# Reading a minibinder's interface with a PilZ domain protein

The target, a PilZ domain-containing protein from Gammaproteobacteria: MSAPHTQFEDTCEITGIDNDVTVTGEILQFREHEFITAMIDRSARVSLRWNDRAHVYVGTFGGVEFESPGPKAITGPKRLGGAR

The starting design, a helical minibinder of 93 residues: MSEAARKGERERRRSFRNFERILEDLERELAERRRAGRRFTEEDRRELEEEYVAQLRFHLALFTDPADKEIVARRIDEAIARARAILRRALAA

Structure prediction before any mutation:
Amino acid sequence: MSAPHTQFEDTCEITGIDNDVTVTGEILQFREHEFITAMIDRSARVSLRWNDRAHVYVGTFGGVEFESPGPKAITGPKRLGGAR
Amino acid sequence: MSEAARKGERERRRSFRNFERILEDLERELAERRRAGRRFTEEDRRELEEEYVAQLRFHLALFTDPADKEIVARRIDEAIARARAILRRALAA
Repeated sequence: MSAPHTQFEDTCEITGIDNDVTVTGEILQFREHEFITAMIDRSARVSLRWNDRAHVYVGTFGGVEFESPGPKAITGPKRLGGAR
Repeated sequence: MSEAARKGERERRRSFRNFERILEDLERELAERRRAGRRFTEEDRRELEEEYVAQLRFHLALFTDPADKEIVARRIDEAIARARAILRRALAA
């Protein structure tokens, strides 16, 4: 059984707040306006939680604070598993 | 010295301070487990090693200049060795 859901890209941009370095996170788990779990460089598993005031996901890893607007919503037909 | 070189040096120093904080956090977590009377197993050692090594290695992604990457990579390797030593001592205790 599947529920209707908004489709999202399987990556998101993750930006260091103090250094403006942006990296791409591969999304492992995502719940809109709650949290993101993502993999960076295939080795760092990071967690971001939705910040209602800032309207972005915020997290800390390795002593670095970072933020993400989350994955982009996909409009139009869904493309499941088509990468590669 | 150029502005870019000064920025690289500042960012490296910031990362090095974070490595020390990461190692302090590991020590603090181990101390908390001891105070709680929790048994420290080989599985715990592997999980903590994986977690803390990932935090240390993440800092390499913050640098694009090859010279900075090389310097930071060496310091990461040193910090990893220290983390492993901390964990081995906890396992033997």

The target's site combines nonpolar strand residues, including V21, I40, A44, F61, V64 and F66, with loops carrying D18, N19, D41, G62 and G63. From binder helix 1, N18 rests against target G63 and I22 against target G62. From helix 2, Q55 and F58 lie against target F61 and its neighbours, while H59 hydrogen-bonds to the target's G62 backbone.

All structures and binding effects here are computed estimates, untested by experiment. Each step mutates the working design, the best so far, and is compared with it.

## Helix 2 and the target's nonpolar patch

Step 1. Does Q55→H make the binder stickier to the target?

Result: No, it is predicted to be less sticky. Binder Q55 lies against target F61 and G62, but with histidine the model finds no reliable placement. A stiff ring may fit this surface less well than a flexible chain.

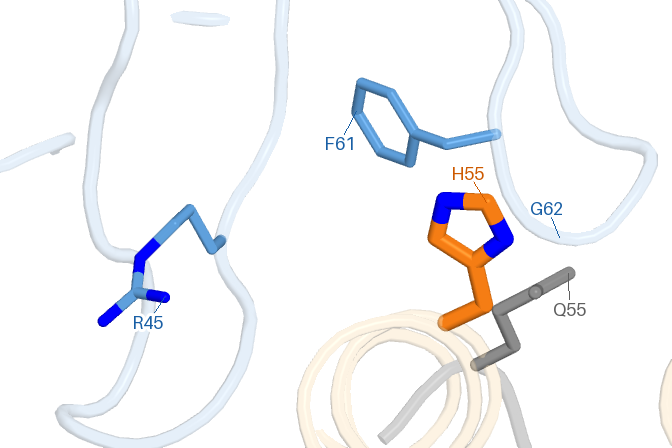
Q55→H near target R45, F61 and G62, with the old side chain gray, the new one orange and target residues blue. These views use one predicted model apiece and draw its polar contacts as dashes; a bond that most other predictions lack is treated as absent in the text.

Step 2. Does Q55→E make the association less stable?

Result: Yes, the modelled association is less stable. Glutamate keeps glutamine's shape, yet the pose becomes uncertain. A negative charge may be costly against target F61 and G62.

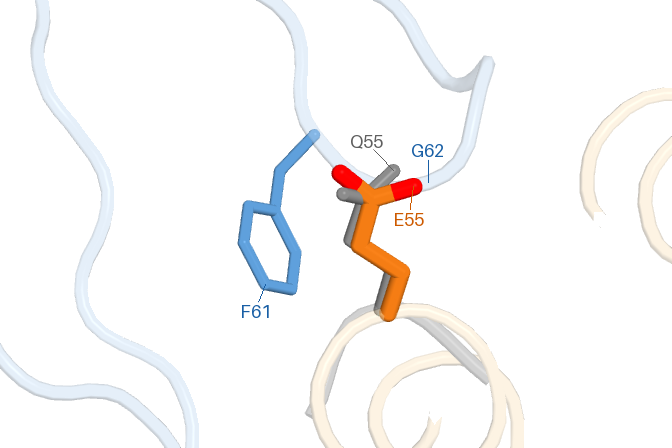
Q55→E beside target F61 and G62.

Step 3. How does F58→Y stack up against the working design?

Result: Far behind on predicted binding. Binder F58 nestles among target I40, A44, F61 and V64, while the tyrosine variant has no dependable pose. The added hydroxyl probably lacks room or a polar partner in this greasy patch.

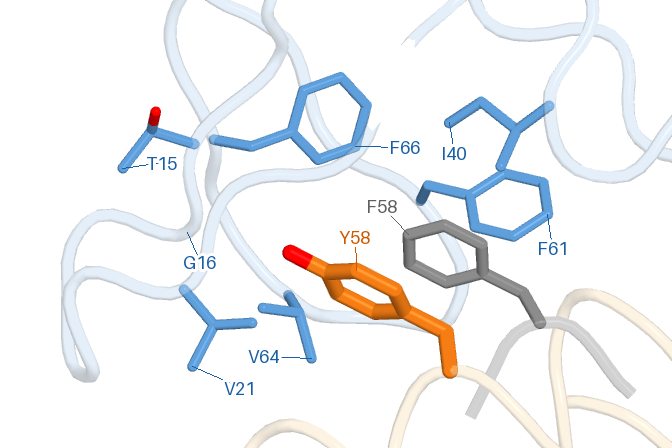
F58→Y among target V21, I40, F61, V64 and F66.

Step 4. Does L62→I favour binding or disfavour it?

Result: Neither, the prediction suggests. Binder L62 only grazes target N19, V21 and V64. Isoleucine settles against V64, as does binder H59, but the extra packing brings no clear benefit.

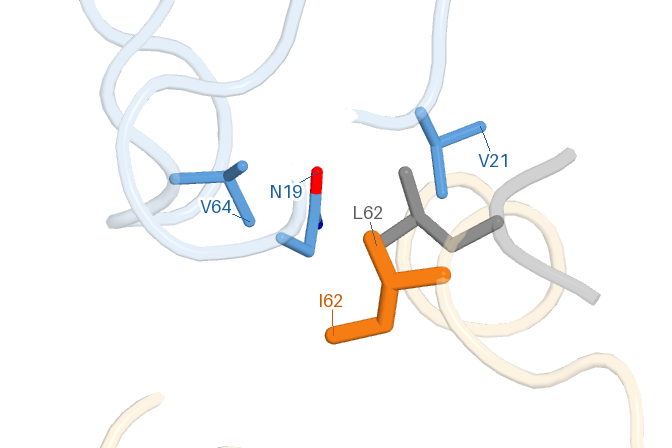
L62→I near target N19, V21 and V64.

Step 5. Does A54→F compromise binding?

Result: Yes, predicted binding suffers. Binder A54, in helix 2, just brushes target S43 and F61. Phenylalanine leaves the docking uncertain, perhaps because the gap is too narrow for a ring.

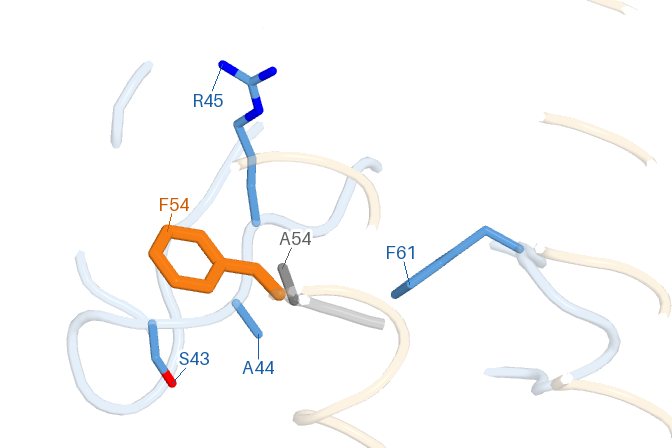
A54→F near target S43, A44, R45 and F61.

Step 6. Does L62→R make the binder stickier?

Result: No, less sticky in the model. Leucine's light touch on target N19, V21 and V64 gives way to an unreliable pose. A long, charged side chain may sit poorly beside the valines.

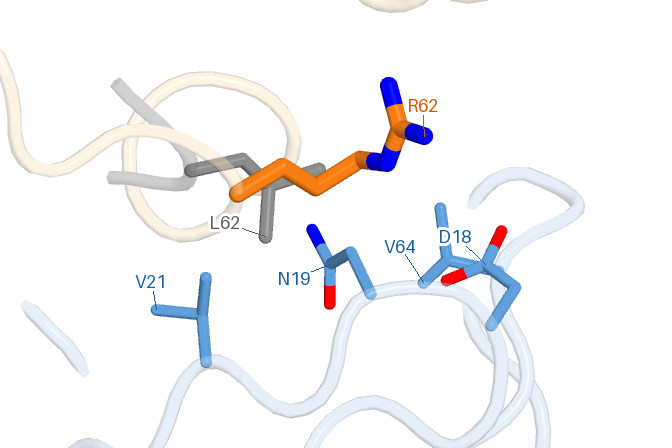
L62→R near target D18, N19, V21 and V64.

Step 7. Does H59→S destabilize the association?

Result: Yes, it is predicted to be much less stable. Binder H59 hydrogen-bonds to the backbone of target G62, and the serine variant cannot be placed with confidence. Serine can form hydrogen bonds too, but is probably too short to make this one.

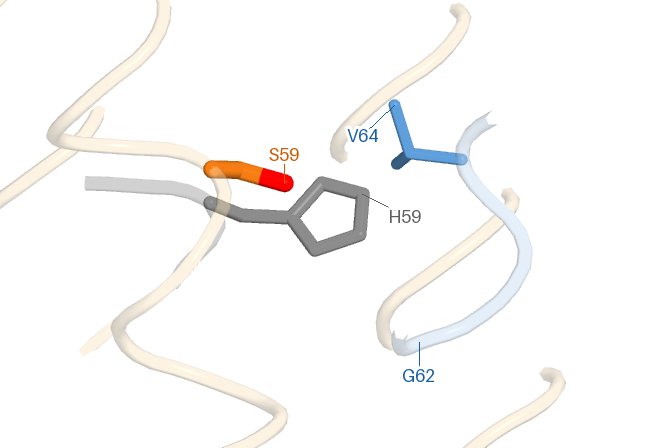
H59→S beside target G62 and V64.

## The target's polar loops

Step 8. How does E11→T compare with the working design?

Result: Roughly level on predicted binding. In binder helix 1, E11 skims target N19, whereas threonine rests against it. Binder R14 gains a hydrogen bond to the target's D18 backbone and binder F58 reaches target V46, without a clear payoff.

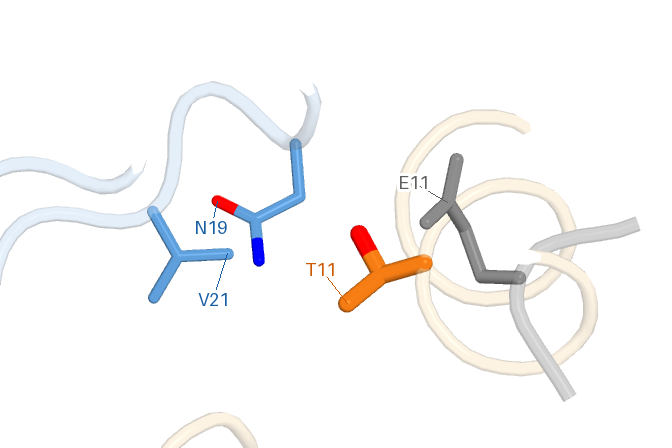
E11→T near target N19 and V21.

Step 9. Does L62→Q favour binding or disfavour it?

Result: Apparently neither, in the model. Where leucine makes only glancing contact, glutamine hydrogen-bonds to target N19 and leans on target V64, which binder H59 also reaches. This position seems to accept a neutral polar group. The working design remains the starting sequence.

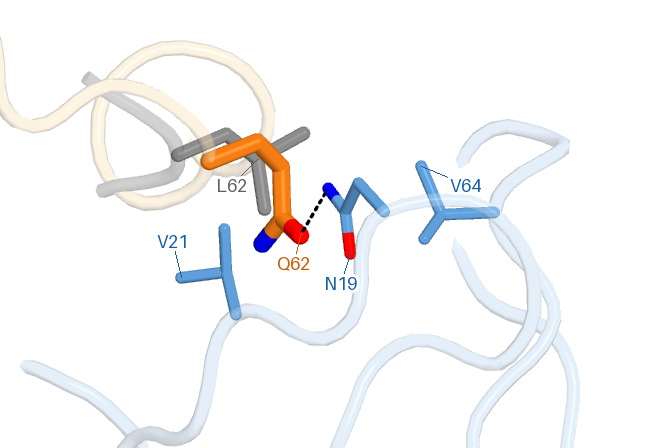
L62→Q near target N19, V21 and V64.

Step 10. Does A61→L compromise binding?

Result: No, it is a large predicted improvement. Binder A61, in helix 2, scarcely reaches target V21, V23 and D41. Leucine presses against D41, and neighbouring binder L62 now meets target V64. The longer side chain plausibly fills space that alanine leaves empty. This mutation is carried forward.

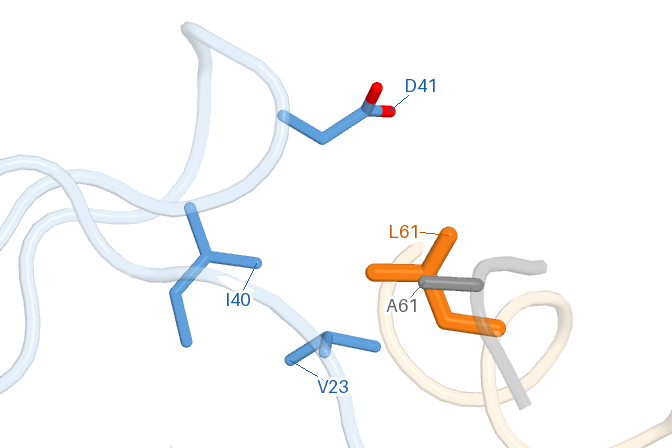
A61→L beside target V23, I40 and D41.

Step 11. Does R14→K make the binder stickier?

Result: No, it is predicted to be about equally sticky. Binder R14, in helix 1, only brushes target D18, and lysine makes no lasting contact. The swap keeps the positive charge and seems to give up little, but R14 stays.

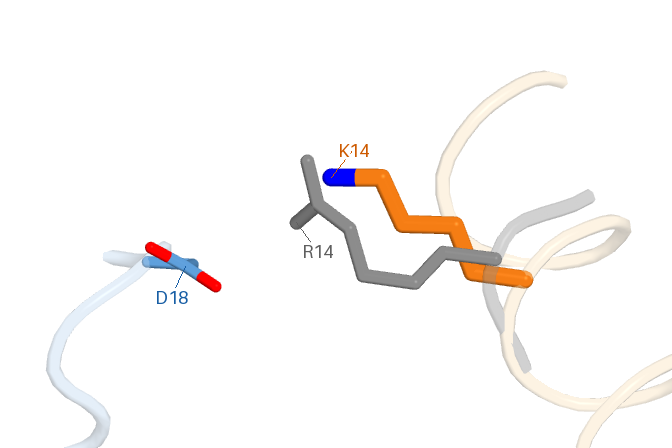
R14→K near target D18.

## The binder's helices around positions 54 and 58

Step 12. Does F58→I make the association less stable?

Result: No, the modelled association becomes more stable. Phenylalanine contacts target I40, A44, F61 and V64, while isoleucine sits against F61 and F66. Binder A54 now meets target A44 and F61, and binder E11 meets target N19. A smaller nonpolar side chain may let the binder settle closer. I58 joins L61 in the working design.

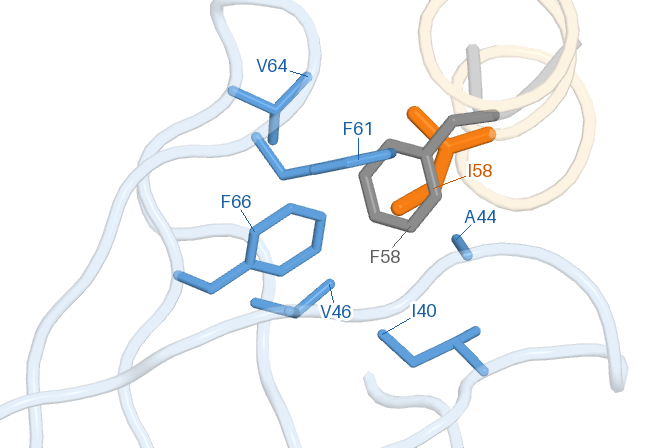
F58→I among target I40, A44, V46, F61, V64 and F66.

Step 13. With I58 and L61 in place, how does A54→F stack up?

Result: Far behind on predicted binding. Binder A54 now fits against target A44 and F61, and replacing it leaves no trustworthy pose. Shrinking nearby position 58 does not appear to make room for a ring here.

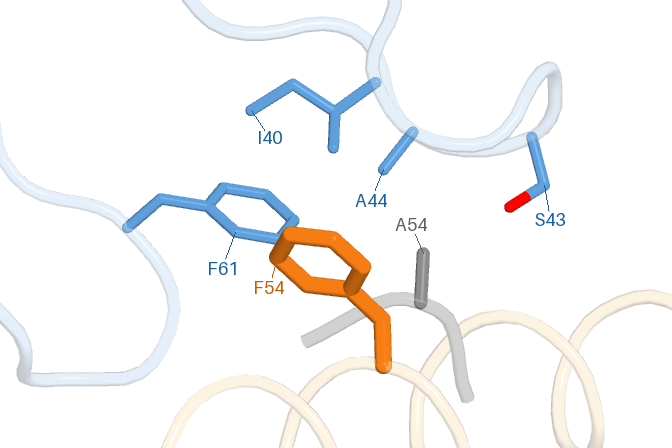
A54→F near target I40, S43, A44 and F61.

Step 14. Does A73→S favour binding or disfavour it?

Result: Neither, by the prediction. Binder position 73 lies in helix 3, and neither alanine nor serine keeps contact with the target, which likely explains the indifference. A73 stays.

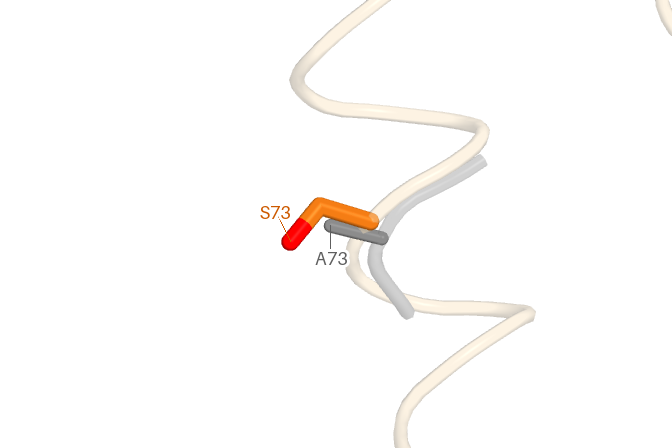
A73→S, with no target residue close enough to draw.

## From the target's N19 loop to its F61–G63 stretch

Step 15. Does E11→D compromise binding?

Result: No, predicted binding improves. Aspartate rests against target N19, as glutamate does. Binder K7 gains a hydrogen bond to N19's backbone and binder R14 also bonds to N19, while binder A54 loses touch with target A44. A shorter side chain that keeps the negative charge may help position those basic neighbours. Shortness alone may not suffice, since threonine is level on the starting sequence. D11 is carried forward.

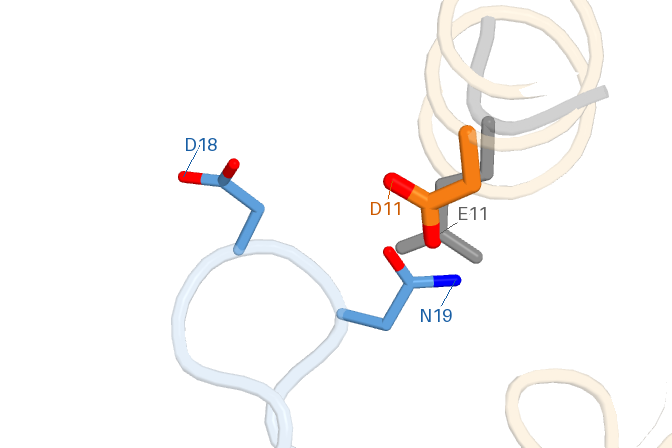
E11→D beside target D18 and N19.

Step 16. With D11 added, does A54→F make the binder stickier?

Result: No, far less sticky in the model. Binder A54 still lies against target F61, and phenylalanine again leaves the placement unresolved. Crowding is the likely cause in each background.

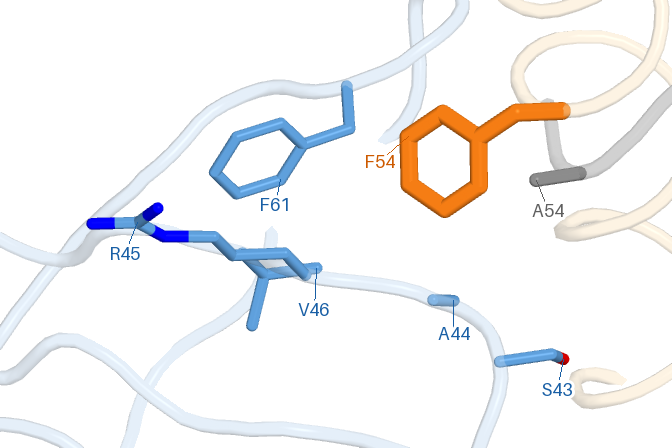
A54→F near target S43, A44, R45, V46 and F61.

Step 17. Does I22→T destabilize the association?

Result: Yes, the predicted loss of stability is large. Threonine keeps isoleucine's contact with target G62 and adds a hydrogen bond to its backbone, but contacts along binder helix 1 rearrange. Binder K7 forms a salt bridge with target D20, binder R14 bonds to the target's D18 backbone, and binder S15 bonds to target N19. Lost are the hydrogen bonds from binder K7 and R14 to target N19, and from binder N18 to the target's G63 backbone. Isoleucine's nonpolar bulk may hold the helix in a more favourable position.

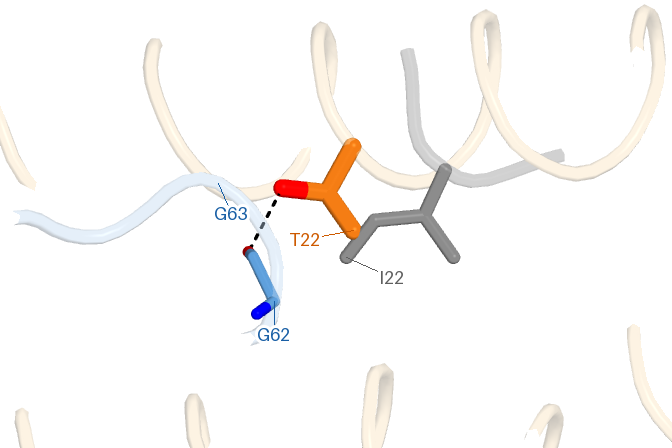
I22→T beside target G62 and G63, with the old binder laid onto the new pose.

Step 18. How does Q55→R compare with the working design?

Result: Roughly level on predicted binding. Arginine lies against target F61 and G62 just as glutamine does. Together with the earlier histidine and glutamate variants, this suggests a preference for a flexible side chain without negative charge. Q55 stays.

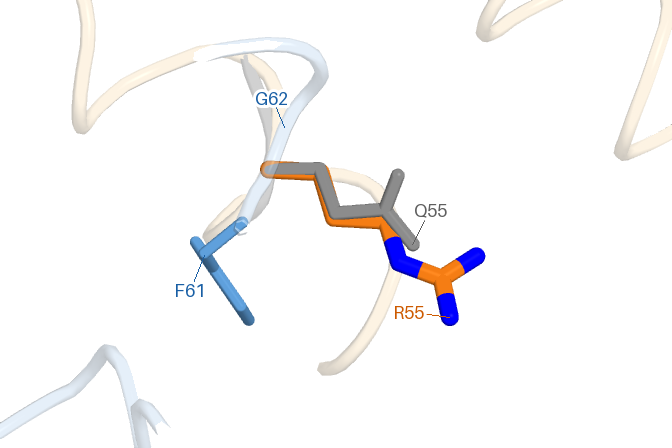
Q55→R beside target F61 and G62.

## The whole interface

The best design combines A61→L, F58→I and E11→D: MSEAARKGERDRRRSFRNFERILEDLERELAERRRAGRRFTEEDRRELEEEYVAQLRIHLLLFTDPADKEIVARRIDEAIARARAILRRALAA

It is predicted to bind far better than the starting design, and its interface is modelled with confidence.

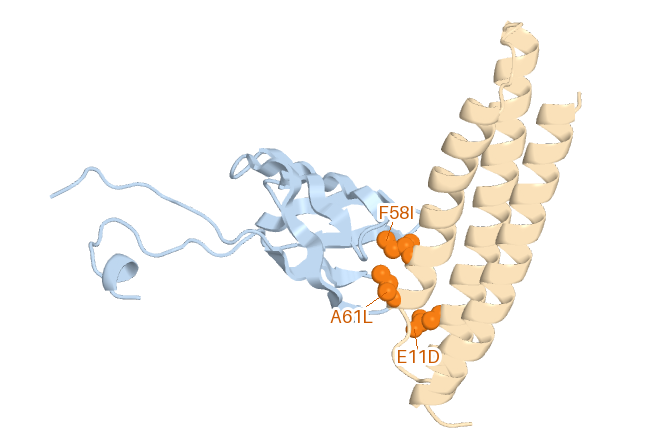
The final complex, with the target pale blue, the binder pale orange and the side chains that differ from the start as orange spheres.

## What this target wants from a binder

In binder helix 2, the predictions favour nonpolar side chains of the right size. Isoleucine at 58 fits against target A44, F61 and F66, and leucine at 61, against target D41, gives the largest gain. Position 54 does best left as alanine beside target F61. Position 55 accepts glutamine or arginine, while 62 tolerates leucine, isoleucine or glutamine near target V64.

Along the target's loops, the predictions favour keeping binder H59 and N18, which hydrogen-bond to the backbones of target G62 and G63 respectively, with nonpolar binder I22 against G62. They also favour aspartate at binder position 11, alongside K7 and R14, which bond to target N19. In the final model R14 also forms a salt bridge with target D18.

The binder substitutions to avoid, on these predictions, are phenylalanine at 54, histidine or glutamate at 55, tyrosine at 58, serine at 59, arginine at 62 and threonine at 22. A new hydrogen bond does not by itself promise better predicted binding, so weigh it against what shifts elsewhere in the interface.